# Mutations in an antibody Fv modeled against Entamoeba histolytica calmodulin

The target was calmodulin from Entamoeba histolytica.

Target sequence: MTEEELRQVFDIFAFEGTDYITTVSLKRVMTTLGEKLTNEEINAMIKEADTDKDGKISFEEFKRVVTSE

Starting Fv, numbered sequentially along each chain: VH: QVQLQQSGTELMRPGASVKISCKAFGYDITSNHMNWMKQRPGQGLDWIGYIIAAFDYDTNNRKFKGKATLTVDRSSSTAYMELSSLTSEDSAVYYCARLGLFKSDRGYWGQGTLVTVSA VL: DIVLTQSPTYLAVSLGQRATISCRASESIKLLFFRPLHWYQQKPGQPPKLLIYRVSNLASGIPARFSGSGSRTDFTLTINPVETDDVATYYCQQMDVLKITFGSGTKLEIK

All structures and binding effects were computed, and none was tested experimentally.

## Round 1: VL p.Leu31Gly

Our calculations indicated that VL p.Leu31Gly favored complex formation, and it became the current lead. In CDR-L1, the leucine had made no persistent target contact, and the glycine only grazed target Glu48. Nearby, VL Phe34 gained target Val65 while VL Leu32 lost target Phe62, and VH packing also rearranged. The benefit was probably indirect, with glycine's flexibility letting the loop resettle.

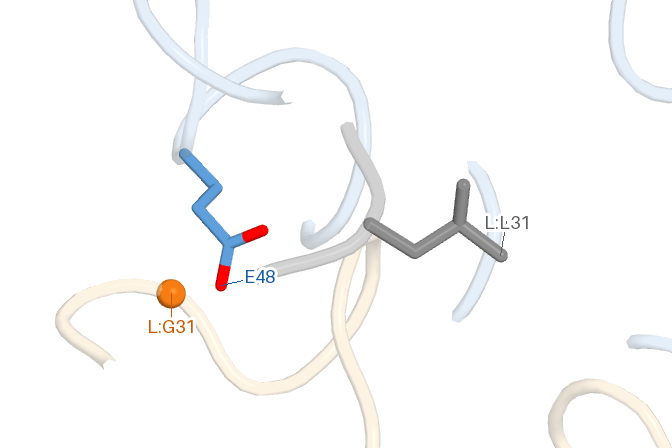
VL p.Leu31Gly near target Glu48, with the old binder overlaid on the new pose, the old side chain gray, the new residue orange and the target residue blue. Dashes in these pictures mark polar contacts in a single prediction; a bond that most other predictions lack is treated as absent in the text.

## Round 2: VL p.Val97Trp

VL p.Val97Trp was likely a wash, and the current lead stood. The CDR-L3 valine had packed against target Val9, Phe13 and Phe62. Tryptophan kept these partners and reached target Met30 and Met45, but VH Lys103 lost its packing on target Glu41. The site apparently accepted extra bulk without rewarding it.

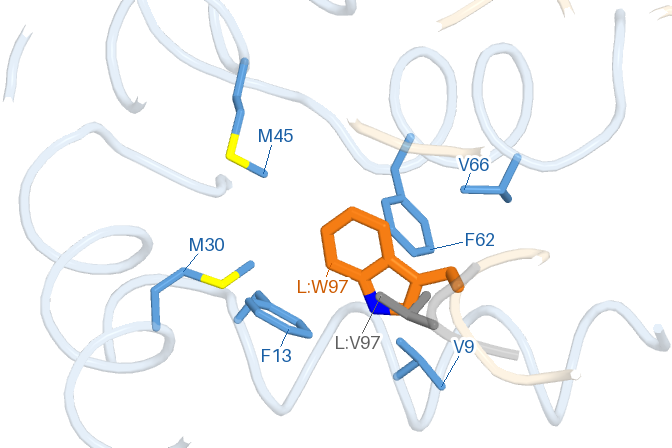
VL p.Val97Trp with target Val9, Phe13, Met30, Met45, Phe62 and Val66.

## Round 3: VL p.Phe34Trp

Incorporating VL p.Phe34Trp was predicted to boost affinity greatly, and it joined the current lead. The CDR-L1 phenylalanine had rested against target Met45, Ile57, Val65 and Val66, with a backbone hydrogen bond to target Glu48. Tryptophan retained these contacts, extended its packing to target Phe13, Leu26, Glu48 and Phe62, and hydrogen-bonded to the target Met45 backbone. VL Arg54 also gained a salt bridge to target Glu41. The indole probably filled the hydrophobic pocket more completely while offering an NH donor that phenylalanine lacked.

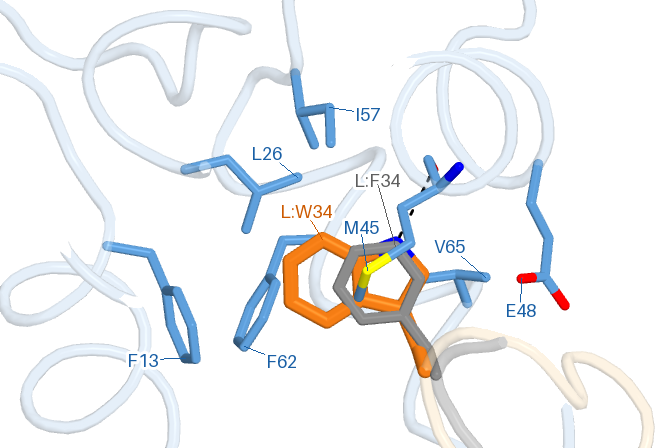
VL p.Phe34Trp with target Phe13, Leu26, Met45, Glu48, Ile57, Phe62 and Val65.

## Round 4: VH p.Phe102Met and VL p.Leu32Tyr

Our calculations indicated that VH p.Phe102Met with VL p.Leu32Tyr disfavored complex formation, and neither was kept. In CDR-H3, methionine preserved the phenylalanine's packing on target Phe13, Met30 and Met45 and its backbone bond to target Glu35, but no longer packed on that glutamate. In CDR-L1, tyrosine retained the leucine's backbone bond to target Glu48. The salt bridge from VL Arg54 disappeared. The penalty could not be assigned to either mutation alone.

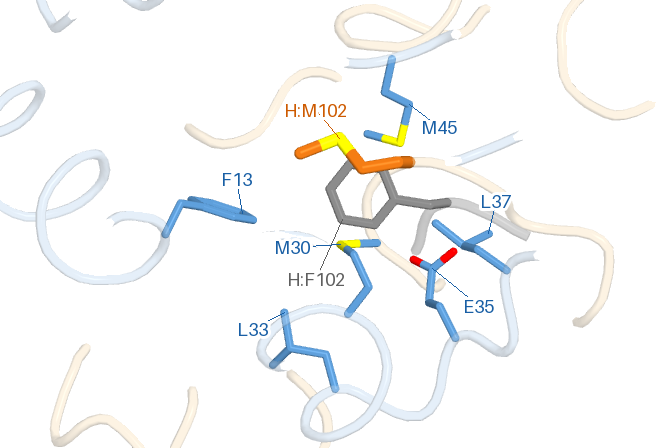
VH p.Phe102Met with target Phe13, Met30, Leu33, Glu35, Leu37 and Met45.

## Round 5: VL p.Trp34Met

VL p.Trp34Met was likely a major setback, and tryptophan stayed. Of the pocket residues that had surrounded the indole, methionine packed only on target Met45, and the hydrogen bonds at this position vanished. VL Glu27 and Leu32 also lost their bonds to target Ser68 and Glu48, respectively. Hydrophobicity alone seemed insufficient, with a broad, rigid ring needed to anchor CDR-L1.

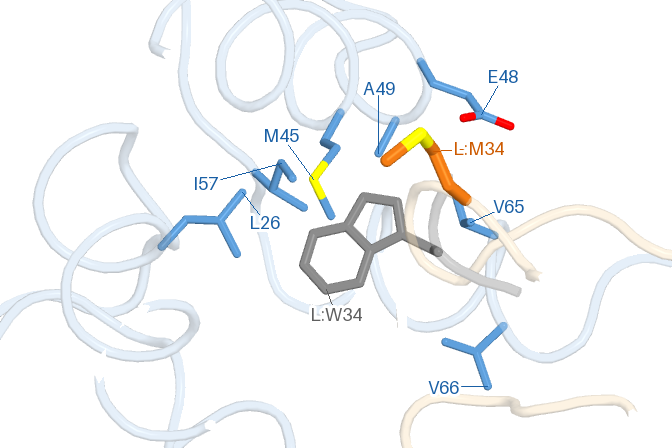
VL p.Trp34Met with target Leu26, Met45, Glu48, Ala49, Ile57, Val65 and Val66.

## Round 6: VH p.Ser31His

Incorporating VH p.Ser31His was predicted to leave affinity essentially unaltered, and it was not adopted. The CDR-H1 serine had only brushed target Thr32, Leu33 and Gly34. Histidine formed a backbone-to-backbone hydrogen bond with target Gly34, which made no direct use of its ring.

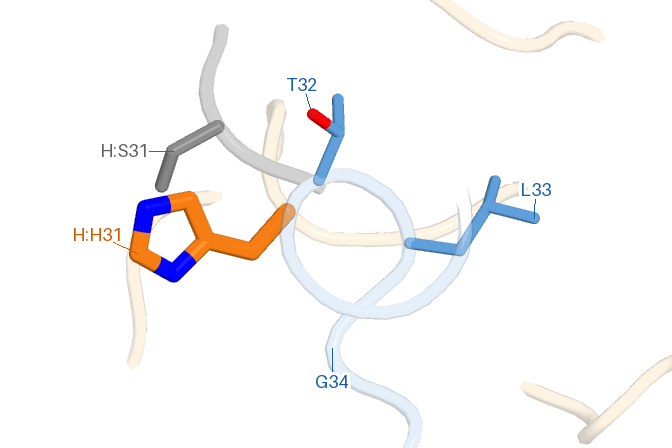
VH p.Ser31His with target Thr32, Leu33 and Gly34.

## Round 7: VL p.Arg35Gln

Our calculations indicated that VL p.Arg35Gln strongly disfavored complex formation, so arginine was retained. It had packed on target Val66, whereas glutamine made no lasting contact. The pose shifted, VL Glu27 and Leu32 lost their hydrogen bonds to the target, and VL Phe33 left target Ala44. Arginine's length or charge may have held CDR-L1 in position, although it had formed no salt bridge with the target.

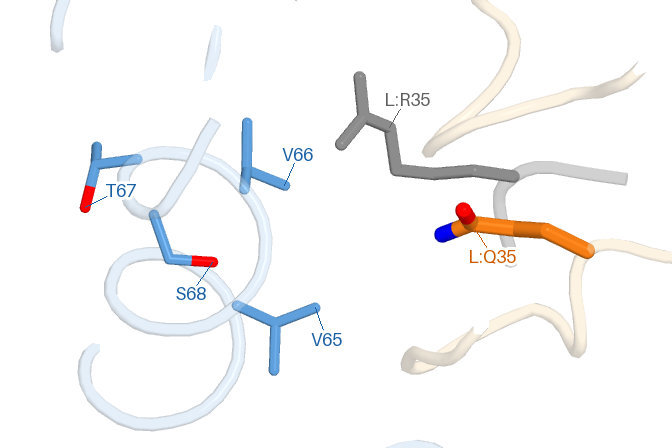
VL p.Arg35Gln with target Val65, Val66, Thr67 and Ser68.

## Round 8: VL p.Asp96Asn

VL p.Asp96Asn was likely a wash and was set aside. The CDR-L3 aspartate had scarcely reached target Val66, while asparagine, whose amide can donate hydrogen bonds, packed on it and bonded to its backbone. This and several VH gains may have been offset by losing the VL Arg54 salt bridge and the packing of VL Leu98 on target Val9.

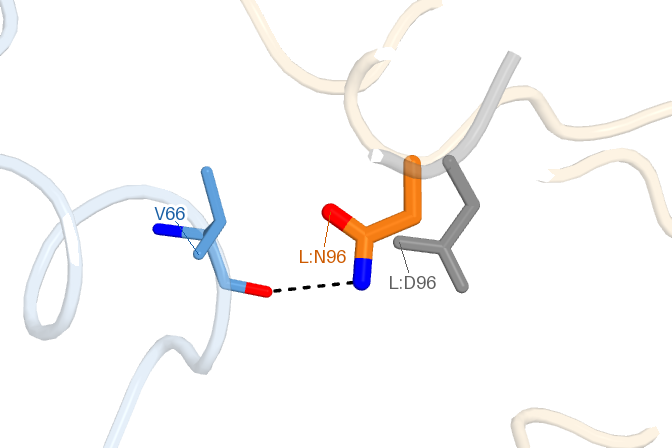
VL p.Asp96Asn with target Val66.

## Round 9: VH p.Arg106Lys and VL p.Phe33Tyr

Incorporating VH p.Arg106Lys and VL p.Phe33Tyr was predicted to boost affinity, and both entered the current lead. In CDR-H3, the arginine had made no sustained contact, and the lysine lay near target Lys36, an ordinarily unfavorable pairing of like charges. In CDR-L1, tyrosine reproduced the phenylalanine's packing on target Ala44, Met45 and Glu48 and its backbone bond to that glutamate. These contacts did not explain the gain, and neither mutation was examined alone.

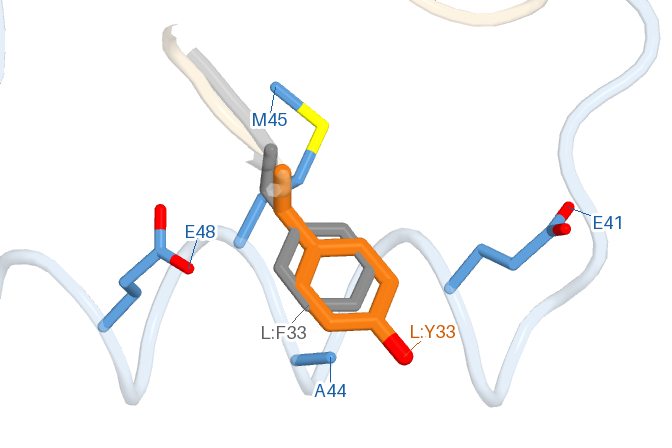
VL p.Phe33Tyr with target Glu41, Ala44, Met45 and Glu48.

## Round 10: VH p.Phe55Pro

Our calculations indicated that VH p.Phe55Pro disfavored complex formation, and it was discarded. The CDR-H2 phenylalanine had covered target Ile12, Val29, Thr32 and Leu33, none of which proline engaged consistently. Proline was probably too small for this largely nonpolar patch and may have constrained the loop. A new bond from VH Arg98 to the target Gly34 backbone did not compensate.

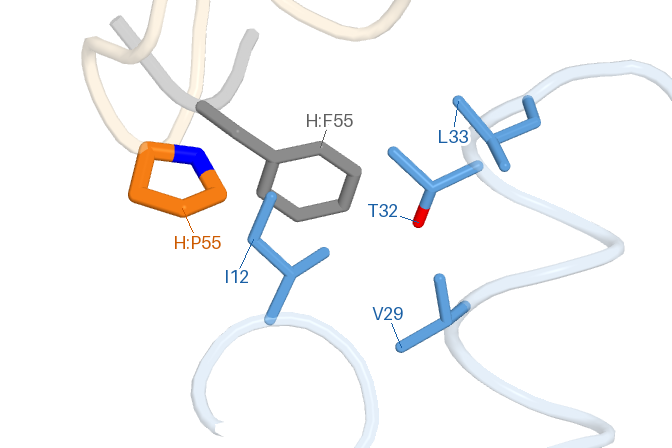
VH p.Phe55Pro with target Ile12, Val29, Thr32 and Leu33.

## Round 11: VL p.Leu32Glu

VL p.Leu32Glu was likely a setback, leaving the current lead unchanged. Both residues made the same backbone bond to target Glu48, so the contacts offered no clear cause. Repulsion between the glutamates was possible, but uncharged tyrosine had also appeared here in a less favorable double mutant. Leucine may instead have supported the loop's shape.

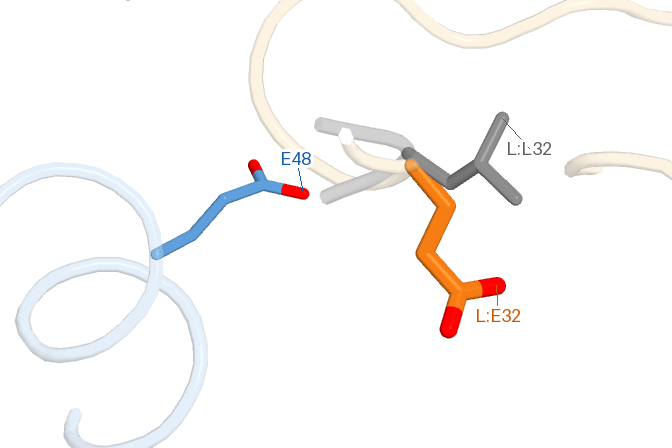
VL p.Leu32Glu with target Glu48.

## Round 12: VH p.Lys103Thr

Incorporating VH p.Lys103Thr was predicted to make little difference to affinity, and lysine was kept. In CDR-H3, it had formed a salt bridge with target Glu41, packed on target Leu37 and Glu41, and made hydrogen bonds with target Glu35 and Lys36. Threonine merely skimmed target Glu35. The lysine's polar contacts may have barely repaid the cost of shedding water.

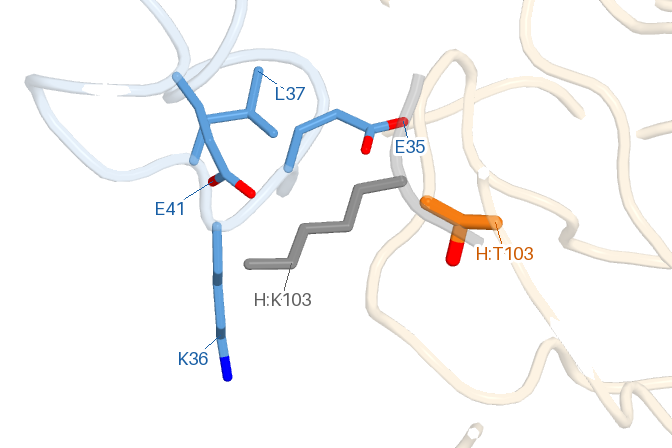
VH p.Lys103Thr with target Glu35, Lys36, Leu37 and Glu41.

## Round 13: VH p.Asn32Asp

Our calculations indicated that VH p.Asn32Asp was roughly neutral toward complex formation, and it was not carried forward. The CDR-H1 asparagine had hydrogen-bonded to the target Leu33 backbone, whereas aspartate, lacking the amide donor, made only glancing contact. VH Phe102 also stopped packing on target Glu35. These interactions apparently contributed little.

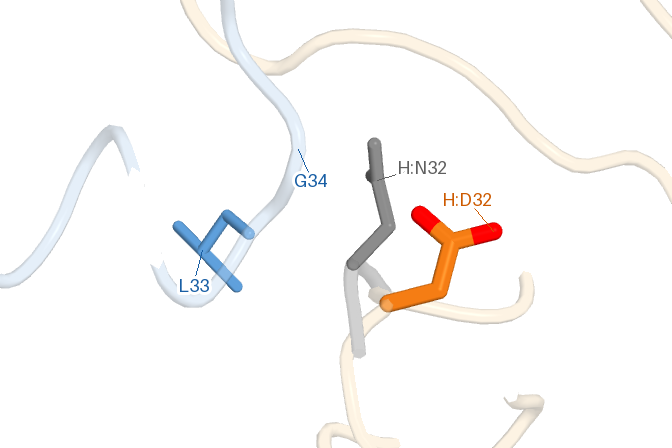
VH p.Asn32Asp with target Leu33 and Gly34.

## Round 14: VH p.Lys103Tyr and VL p.Lys99Tyr

VH p.Lys103Tyr with VL p.Lys99Tyr was likely a setback, and both lysines remained. VH Tyr103 gave up the salt bridge and hydrogen bonds, only grazing target Glu35. In CDR-L3, where lysine had made no stable contact, VL Tyr99 packed on target Met1 and hydrogen-bonded to target Glu5. Because threonine had shed the same VH contacts without penalty, their loss seemed an insufficient explanation. Either tyrosine, or the removal of both positive charges near an acidic target, could have been responsible.

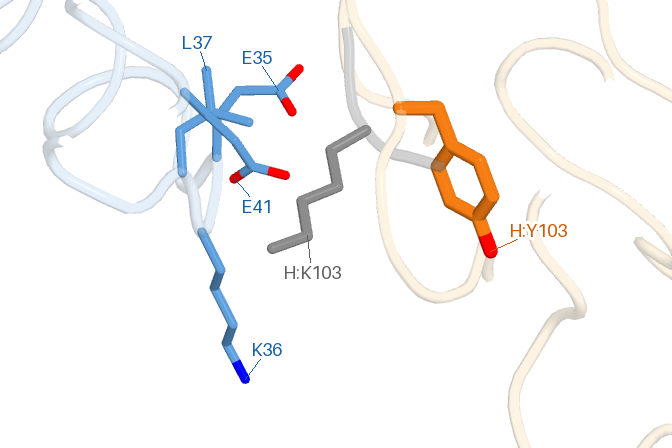
VH p.Lys103Tyr with target Glu35, Lys36, Leu37 and Glu41.

## Round 15: VH p.Lys103Gly

Incorporating VH p.Lys103Gly was predicted to leave affinity about the same, and the current lead stood. Glycine kept none of the lysine's contacts, and neighboring VH Phe102 lost its packing and backbone bond with target Glu35. As with threonine, the result suggested that this lysine was dispensable.

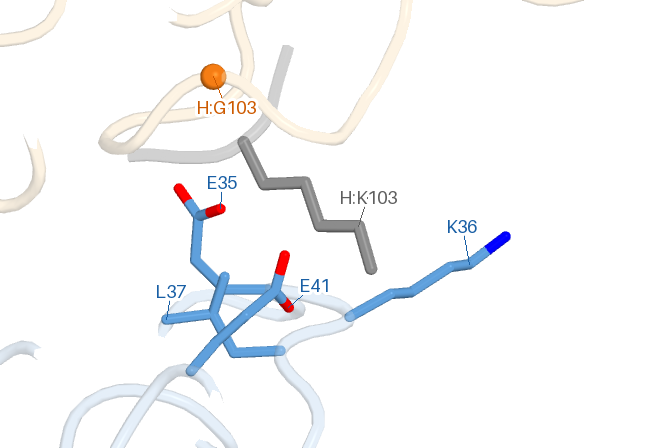
VH p.Lys103Gly with target Glu35, Lys36, Leu37 and Glu41.

## Final design and target preferences

The best design combined VL p.Leu31Gly, p.Phe33Tyr and p.Phe34Trp with VH p.Arg106Lys. It was predicted to bind far better than the starting Fv, with moderate confidence in the modeled interface.

Final Fv: VH: QVQLQQSGTELMRPGASVKISCKAFGYDITSNHMNWMKQRPGQGLDWIGYIIAAFDYDTNNRKFKGKATLTVDRSSSTAYMELSSLTSEDSAVYYCARLGLFKSDKGYWGQGTLVTVSA VL: DIVLTQSPTYLAVSLGQRATISCRASESIKGLYWRPLHWYQQKPGQPPKLLIYRVSNLASGIPARFSGSGSRTDFTLTINPVETDDVATYYCQQMDVLKITFGSGTKLEIK

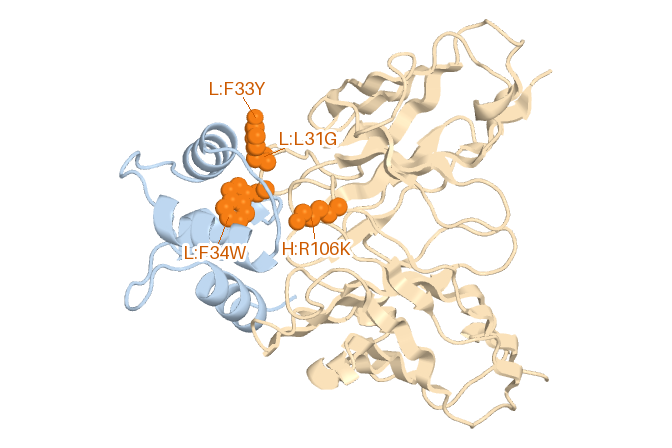
The whole final complex, with the target pale blue, the binder pale orange and side chains differing from the start as orange spheres.

Above all, the predictions favored tryptophan at VL 34, filling the pocket of target Leu26, Met45, Ile57, Phe62 and Val65. Around it, they favored glycine at VL 31, leucine at VL 32 and arginine at VL 35, beside target Val66. Phenylalanine at VH 55 suited the patch around target Ile12 and Leu33. Aromatic residues at VL 33 and VH 102 packed on target Met45, although their individual contributions were not isolated.

The predictions argued against methionine at VL 34, glutamine at VL 35, glutamate at VL 32 and proline at VH 55. Extra bulk at VL 97 and added hydrogen bonds at VH 31 or VL 96 brought no clear benefit, and the VH Lys103 salt bridge was expendable. Overall, the models favored well-fitted aromatic anchors and the loop residues supporting them over additional polar contacts.